# Side-chain fit between a two-helix minibinder and a cyclic nucleotide-binding protein

A methionine among leucines marked the largely helical, nonpolar site on the target, a cyclic nucleotide-binding domain-containing protein from Alphaproteobacteria.

Target sequence: MADILDYCEGLKTVTFKSGAVILPEGEQLGRLYILISGDVEIIRERMQVTHVDEPGSFFGEMSVLLDMPHTATVKALSDVTAYEIPDALTFLEAQPEFSLHIATILARRLYYTTSYLVDLQQQAAGRRQDLDLVDEILANLARDNGATRRR

Starting binder, 67 residues: SALELLIKIAAAYDKIQELLRELVRAAREAEDGDDEASAKSVKELIEEVKDALEEIEELLEELIEES

Predicted complex (target, then binder):
Amino acid sequence: MADILDYCEGLKTVTFKSGAVILPEGEQLGRLYILISGDVEIIRERMQVTHVDEPGSFFGEMSVLLDMPHTATVKALSDVTAYEIPDALTFLEAQPEFSLHIATILARRLYYTTSYLVDLQQQAAGRRQDLDLVDEILANLARDNGATRRR
Amino acid sequence: SALELLIKIAAAYDKIQELLRELVRAAREAEDGDDEASAKSVKELIEEVKDALEEIEELLEELIEES
């Protein structure tokens, strides 16, 4: 399966020093970033702080795709190298295969997070089973955000 | 277009993330014995997530065909 990074050849790369804000919450820059290396922190008032270090992770896509301000601050925790796409909507209009890759990644992350819902609901009865499912959802949400040690 | 389908997938993704946060809140309230104060039951929230996952699957199939 092709990695999204395979589609980034030739794109501009940028670096951020530790502590730099990559995407500030509340602004709407229209940019997409794709992580090459380094540690990133995602900060939002409604969620706990999340750390991301997996190459190929992307940031800013929801603001671009849904035409809304950034819902979280994306901040470098270490020196970070990433691809930068400054006019992401125009780029995505011209690159249908790139859109398919982003969609596939989003769908896979959700399927891993929610796979227990299908299995447990088919077998589940009663309230206690619902609570076990919640624990698994929480673990998968932490894993999808990339910063929390796996259990 | 491929972008239009990606936008719909992103919207469904965003909805699922919010539903999962609501599910955590509802489950914590049920654990504390305050079932009737919850706006949505855990079961209803699980069904909403499953419906949204089915929507994403359909959109992804369409995107693959369009590509």

All structures were modelled, and every effect on binding was a prediction from a computed score rather than a measurement.

That methionine, target Met62, lay against Ala10 and Tyr13 of the binder's first helix. Each trial made substitutions in the incumbent, the best binder so far, and was compared with it.

## The surface around target Ala103 and Leu65

Trial 1 combined Leu20Thr and Ala27Val in the first helix with Ile46Phe and Leu60Phe in the second. Leu20 had touched target Thr114, Ile137 and Leu141, Ala27 had grazed target Leu131 and Val134, and Ile46 and Leu60 had met target Leu117 and Ala103, respectively. The variant scored above the start and became the incumbent. Thr20 met target Leu117, Val27 had no steady partner, Phe46 added target Leu120 and Gln121, and Phe60 added target Ala107. The rings may have covered more nonpolar surface, but no substitution could be credited alone.

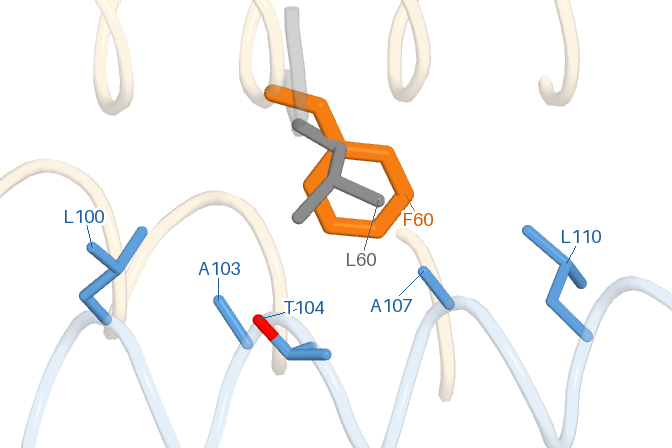
Leu60Phe near target Ala103 and Ala107, with the old side chain gray, the new one orange and target residues blue. Each close-up shows one of several predicted models, with close polar atoms joined by dashes; a bond that most other predictions lack is treated as absent in the text.

Trial 2 made Leu6Met, where leucine nestled among target Leu65, Ser99, Ile102 and Ala103. It scored far below the incumbent. Methionine kept those partners and added target Leu92, but the pose shifted and binder Leu53 and Phe60 lost contacts. The unbranched chain probably fitted less well.

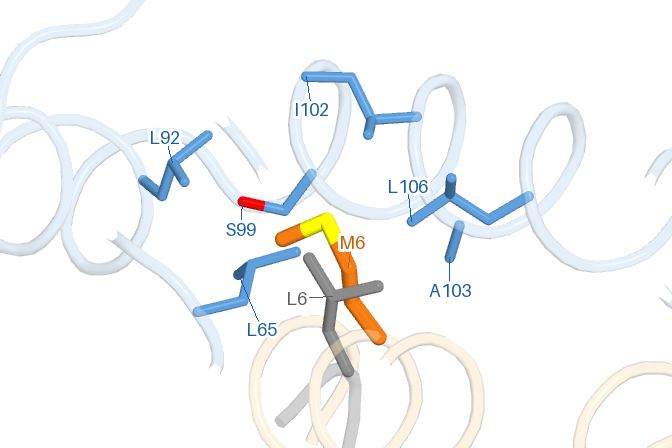
Leu6Met among target Leu65, Leu92, Ser99, Ile102 and Ala103.

In trial 3, Phe60Lys replaced the ring lying on target Ala103 and Ala107. The result scored below the incumbent. The binder moved and lysine only brushed target Arg149, suggesting that a charged chain made a poor cover for the alanines.

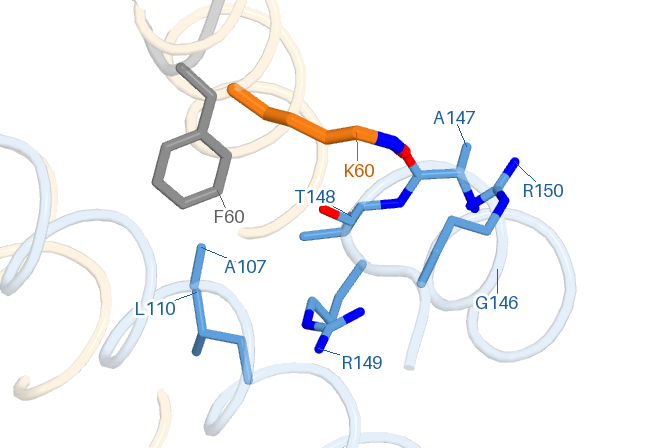
Phe60Lys with target Ala107, Leu110 and Arg149.

Ala2Met, in trial 4, lengthened a residue that touched target Pro96. It scored above the incumbent and was carried forward. Methionine reached target Leu100 as well as the proline, plausibly burying more nonpolar surface at the interface's edge.

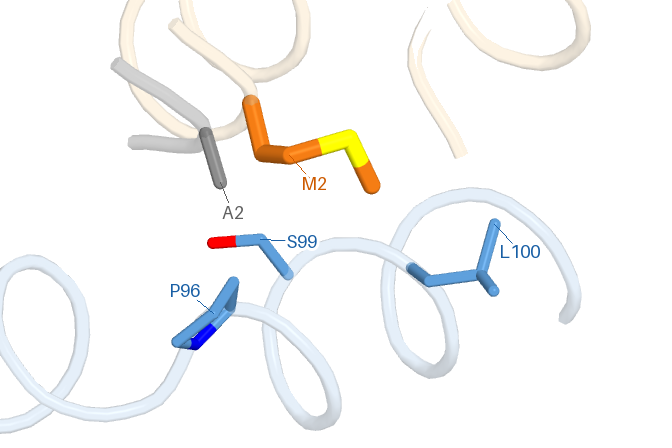
Ala2Met beside target Pro96 and Leu100.

Trial 5, Leu6Ala, shortened the side chain held by target Leu65, Ser99, Ile102 and Ala103. This design scored below the incumbent. Alanine reached only target Ala103, and new contacts from binder Ile7 and Ile9 apparently failed to compensate.

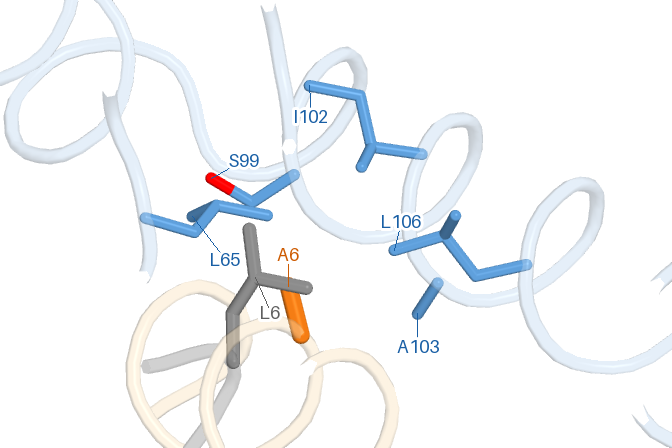
Leu6Ala among target Leu65, Ser99, Ile102 and Ala103.

Trial 6 joined Ile7Arg, Ala10Met, Leu53Val and Ile64Asn. Ile7 had grazed target Leu65 and Leu66, Ala10 had rested on both and on target Met62, Leu53 had met target Leu110 and Thr114, and Ile64 had no steady partner. Together they scored far below the incumbent. Arg7 hydrogen-bonded to the backbone of target Leu65, Met10 added target Glu61 and Leu106, Val53 lost target Leu110, and Asn64 stayed free. Crowding at position 10 or thinner packing at 53 could have contributed.

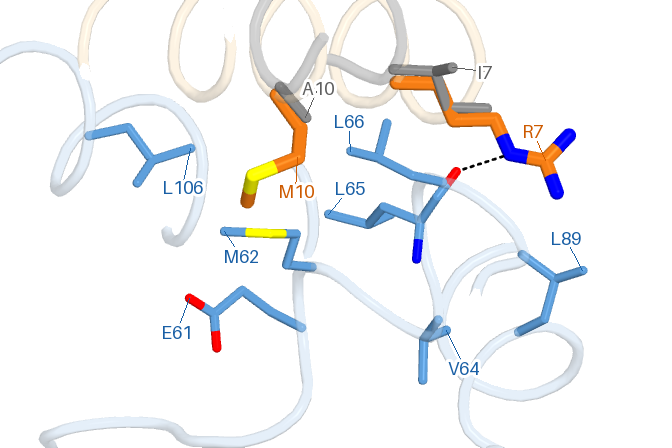
Ala10Met and Ile7Arg near target Met62, Leu65, Leu66 and Leu89.

Phe60Met, in trial 7, exchanged the ring over target Ala103 and Ala107 for a flexible nonpolar chain. It scored below the incumbent. Methionine held only target Ala103, so breadth, as well as hydrophobicity, seemed to matter.

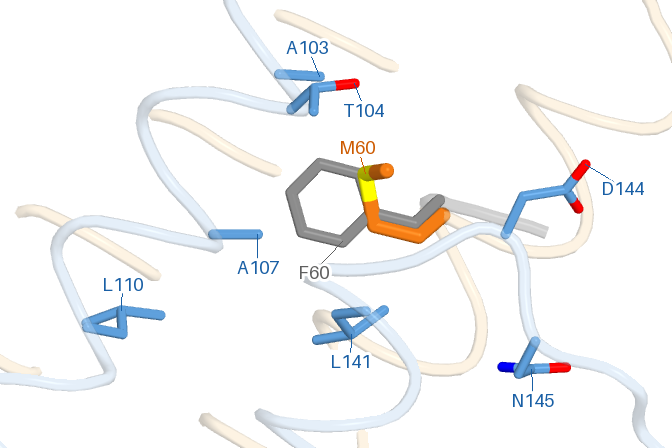
Phe60Met beside target Ala103 and Ala107.

## Nonpolar contacts along both helices

Trial 8 introduced Met2Leu, Leu6His, Ile7Lys and Val24Ile. Met2 had covered target Pro96 and Leu100, Leu6 had occupied the hollow beside target Ile102, Ile7 had skimmed target Leu65 and Leu66, and Val24 had brushed target Leu120. The set scored far below the incumbent. No reliable pose emerged, so contacts could not explain the result.

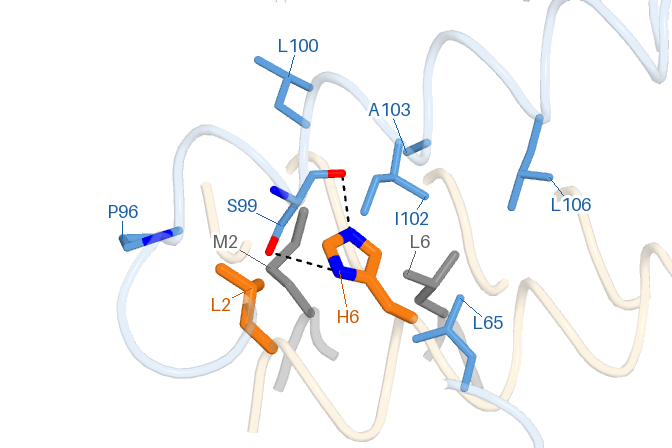
Leu6His and Met2Leu with target Leu65, Pro96, Leu100 and Ile102.

Trial 9 comprised Val24Ser, Val27Lys, Phe46Tyr and Leu63Lys. In the incumbent, both valines reached target Leu120, Val24 only lightly, while Phe46 met target Leu117, Leu120 and Gln121, and Leu63 met target Leu100. The variant scored far below the incumbent. The pose changed and none of the new residues held a contact, consistent with polar groups being ill suited to these leucines.

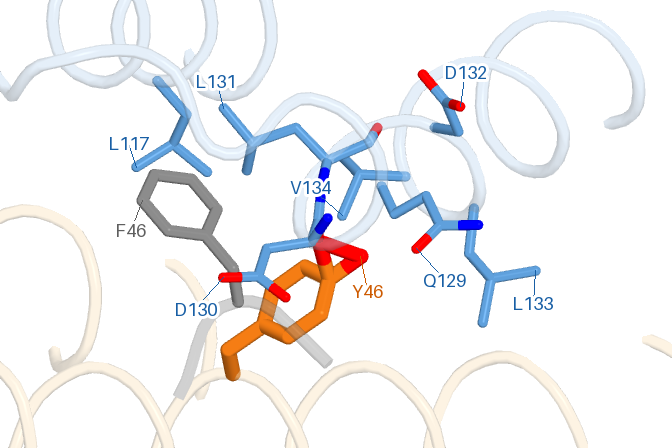
Phe46Tyr with target Leu117, Leu131 and Leu133.

In trial 10, Ala10Leu enlarged the residue facing target Met62, Leu65 and Leu66. This single change scored far below the incumbent. Leucine added target Leu106, and binder Asp14 switched from target Leu66 to Met62. The likely cause was too little room, which would also fit the methionine in trial 6.

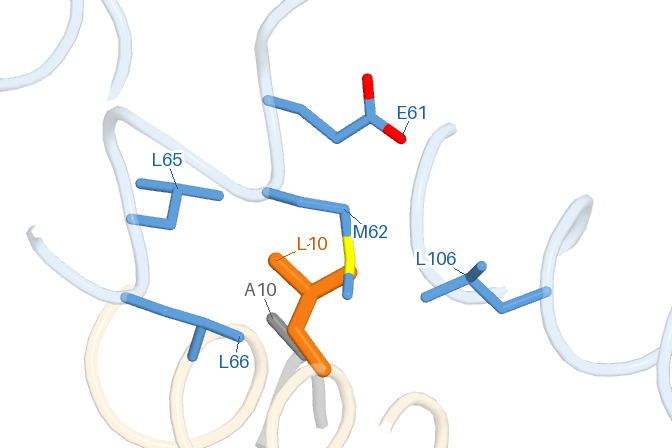
Ala10Leu against target Met62, Leu65, Leu66 and Leu106.

Trial 11 combined Leu6Ile, Ile56Trp, Phe60Arg and Ile64Gln. Leu6 had filled its hollow, Ile56 had touched target Leu110, Phe60 had spanned target Ala103 and Ala107, and Ile64 had been free. The combination scored far below the incumbent. Trp56 added target Ala107, but Ile6 missed target Ile102, and neither Arg60 nor Gln64 found a steady partner. Earlier single substitutions made positions 6 and 60 plausible causes.

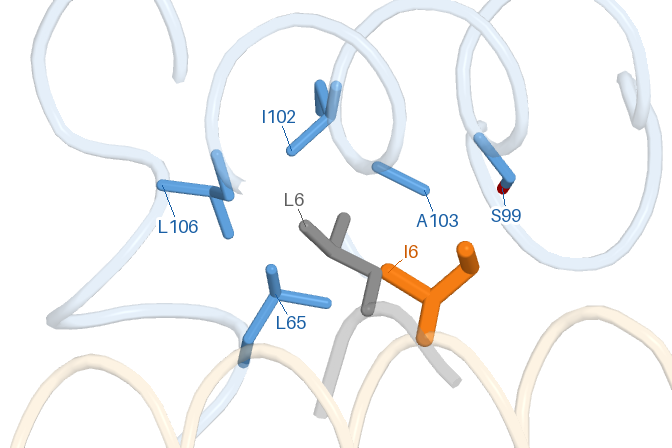
Leu6Ile among target Leu65, Ser99, Ile102 and Ala103.

## The loop at target Arg128 and the helical face beyond it

Trial 12 made Glu31Ile, where glutamate had lain against target Gln123 and hydrogen-bonded to it. The design scored above the incumbent and replaced it. In a shifted pose, isoleucine leaned on target Arg127, while the backbones of binder Ala30, Gly33 and Asp35 hydrogen-bonded to target Arg128. The gain may have come from those bonds or from packing on arginine's nonpolar stem.

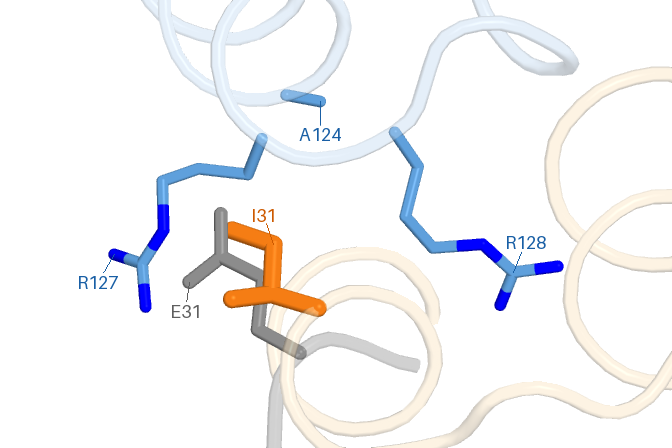
Glu31Ile near target Arg127 and Arg128, with the old binder laid onto the new pose.

Glu57Arg, in trial 13, reversed a negative charge close to the similarly charged target Asp144. It scored below the incumbent. Arginine found no steady partner, and distant hydrogen bonds to target Arg128 disappeared. The local contacts did not explain the decline.

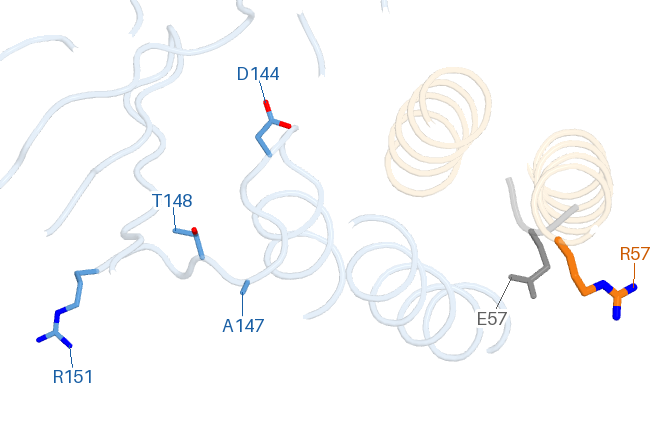
Glu57Arg near target Asp144 and Arg151.

Trial 14 tested Ala30Phe, at a residue whose backbone bonded to target Arg128. It scored about level with the incumbent and was not kept. The ring contacted target Ala124, Arg127, Arg128 and Leu131, and binder Glu36 formed a salt bridge with target Arg128. Lost hydrogen bonds to that arginine probably offset these gains.

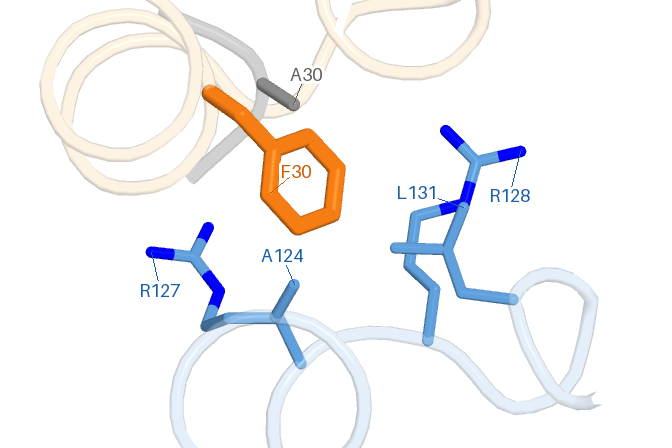
Ala30Phe among target Ala124, Arg127, Arg128 and Leu131.

Trial 15 brought together Tyr13Glu, Val27Ile, Val49Ile and Phe60Leu. Tyr13 had covered target Met62, Leu106, Arg109 and Leu110, Val27 had met target Leu120, Val49 had grazed target Leu117, and Phe60 had covered the two target alanines. The result scored far below the incumbent. With the binder displaced, Glu13 formed a salt bridge with target Arg109 but lost target Leu106. Ile27 met target Val134, Ile49 target Leu117, and Leu60 target Ala107 and Tyr111. Losing the rings may have outweighed the new charge pair.

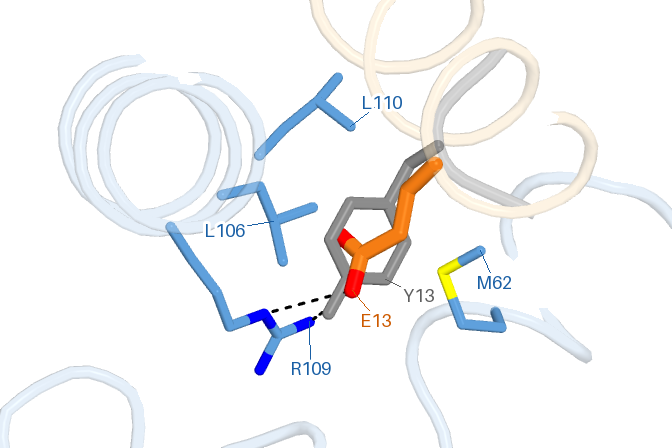
Tyr13Glu against target Met62, Leu106, Arg109 and Leu110.

In trial 16, Ala11Met extended a residue that scarcely reached target Leu66. It scored about the same as the incumbent, which was retained. Methionine settled on that leucine, perhaps too peripherally to matter.

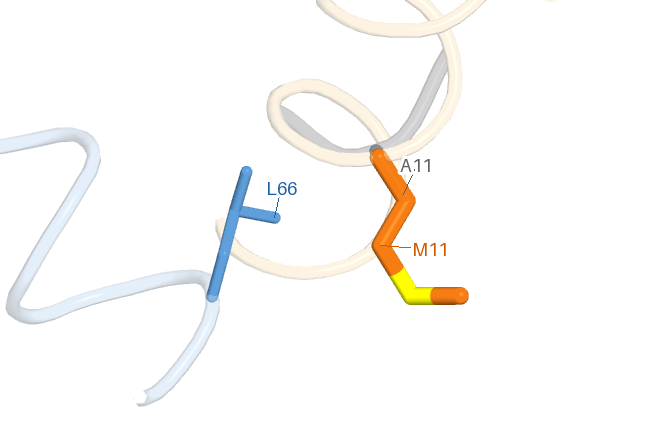
Ala11Met beside target Leu66.

Trial 17 combined Val24Glu, Ala30Phe, Asp32Glu and Val49Ile. By then Val24 rested on target Tyr116, the Ala30 backbone bonded to target Arg128, Asp32 was free, and Val49 skimmed target Leu117. The variant scored above the incumbent, and all four substitutions were kept. Glu24 hydrogen-bonded to target Tyr116 and lay against it and target Leu120, Phe30 repeated its earlier contacts, Glu32 stayed free, and Ile49 sat firmly on target Leu117. Since Ala30Phe alone had been neutral, the gain probably required at least one companion.

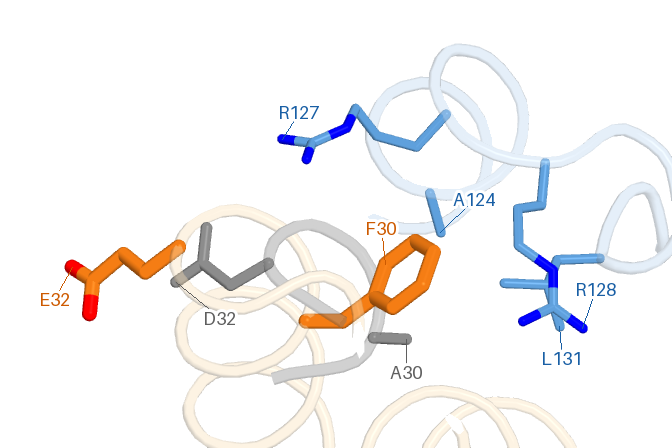
Ala30Phe and Asp32Glu with target Ala124, Arg127, Arg128 and Leu131.

Trial 18 made Leu6Ala, Ile7Arg, Glu36Lys and Ala39Glu. Leu6 had filled its hollow, Ile7 had brushed target Leu65 and Leu66, Glu36 had paired with target Arg128, and Ala39 had grazed target Arg128 and Leu131. These changes scored far below the incumbent. Arg7 bonded to the backbone of target Leu65, but Ala6 kept only target Ala103, and Lys36 and Glu39 held nothing steadily. The broken salt bridge may have compounded the cost already seen for Leu6Ala.

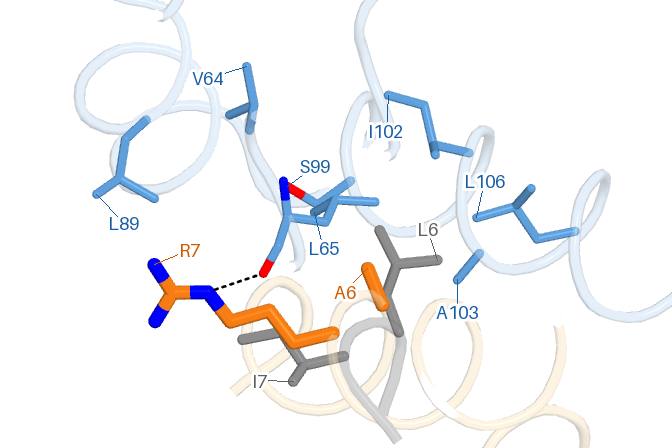
Leu6Ala and Ile7Arg near target Leu65, Ile102 and Ala103.

## The interface as a whole

The best design came from trial 17 and scored far above the start. It carried Ala2Met, Leu20Thr, Val24Glu, Ala27Val, Ala30Phe, Glu31Ile, Asp32Glu, Ile46Phe, Val49Ile and Leu60Phe, and its interface was predicted with confidence.

Final binder: SMLELLIKIAAAYDKIQELTRELERAVREFIEGDDEASAKSVKELFEEIKDALEEIEELFEELIEES

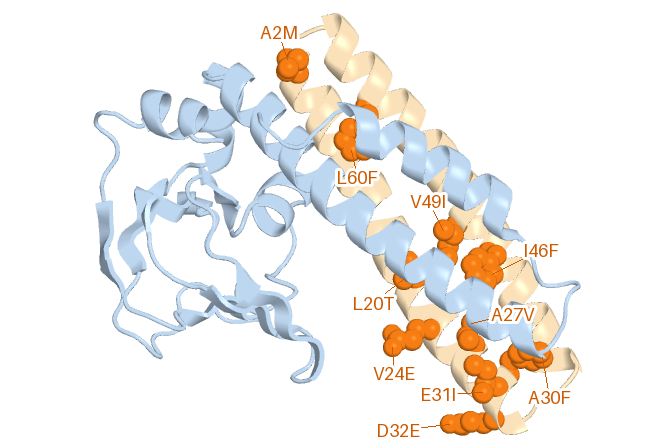
The final complex, with the target pale blue, the binder pale orange and side chains that differ from the start as orange spheres.

The predictions favored a long nonpolar face with closely matched side-chain sizes. Single substitutions supported methionine at binder position 2, leucine at 6, a small alanine at 10 against target Met62, isoleucine at 31, and phenylalanine at 60 over target Ala103 and Ala107. They also favored glutamate over arginine at 57, which in the final model paired with target Arg143.

Grouped substitutions gave less certain support to binder Tyr13 and Phe46 as aromatic contacts, to nonpolar residues at 27, 49, 53 and 63, and to Glu24 and Glu36 as partners for target Tyr116 and Arg128. The predictions disfavored reshaping Leu6, enlarging Ala10 and replacing the Phe60 ring, and extra contacts alone did not ensure stronger predicted binding.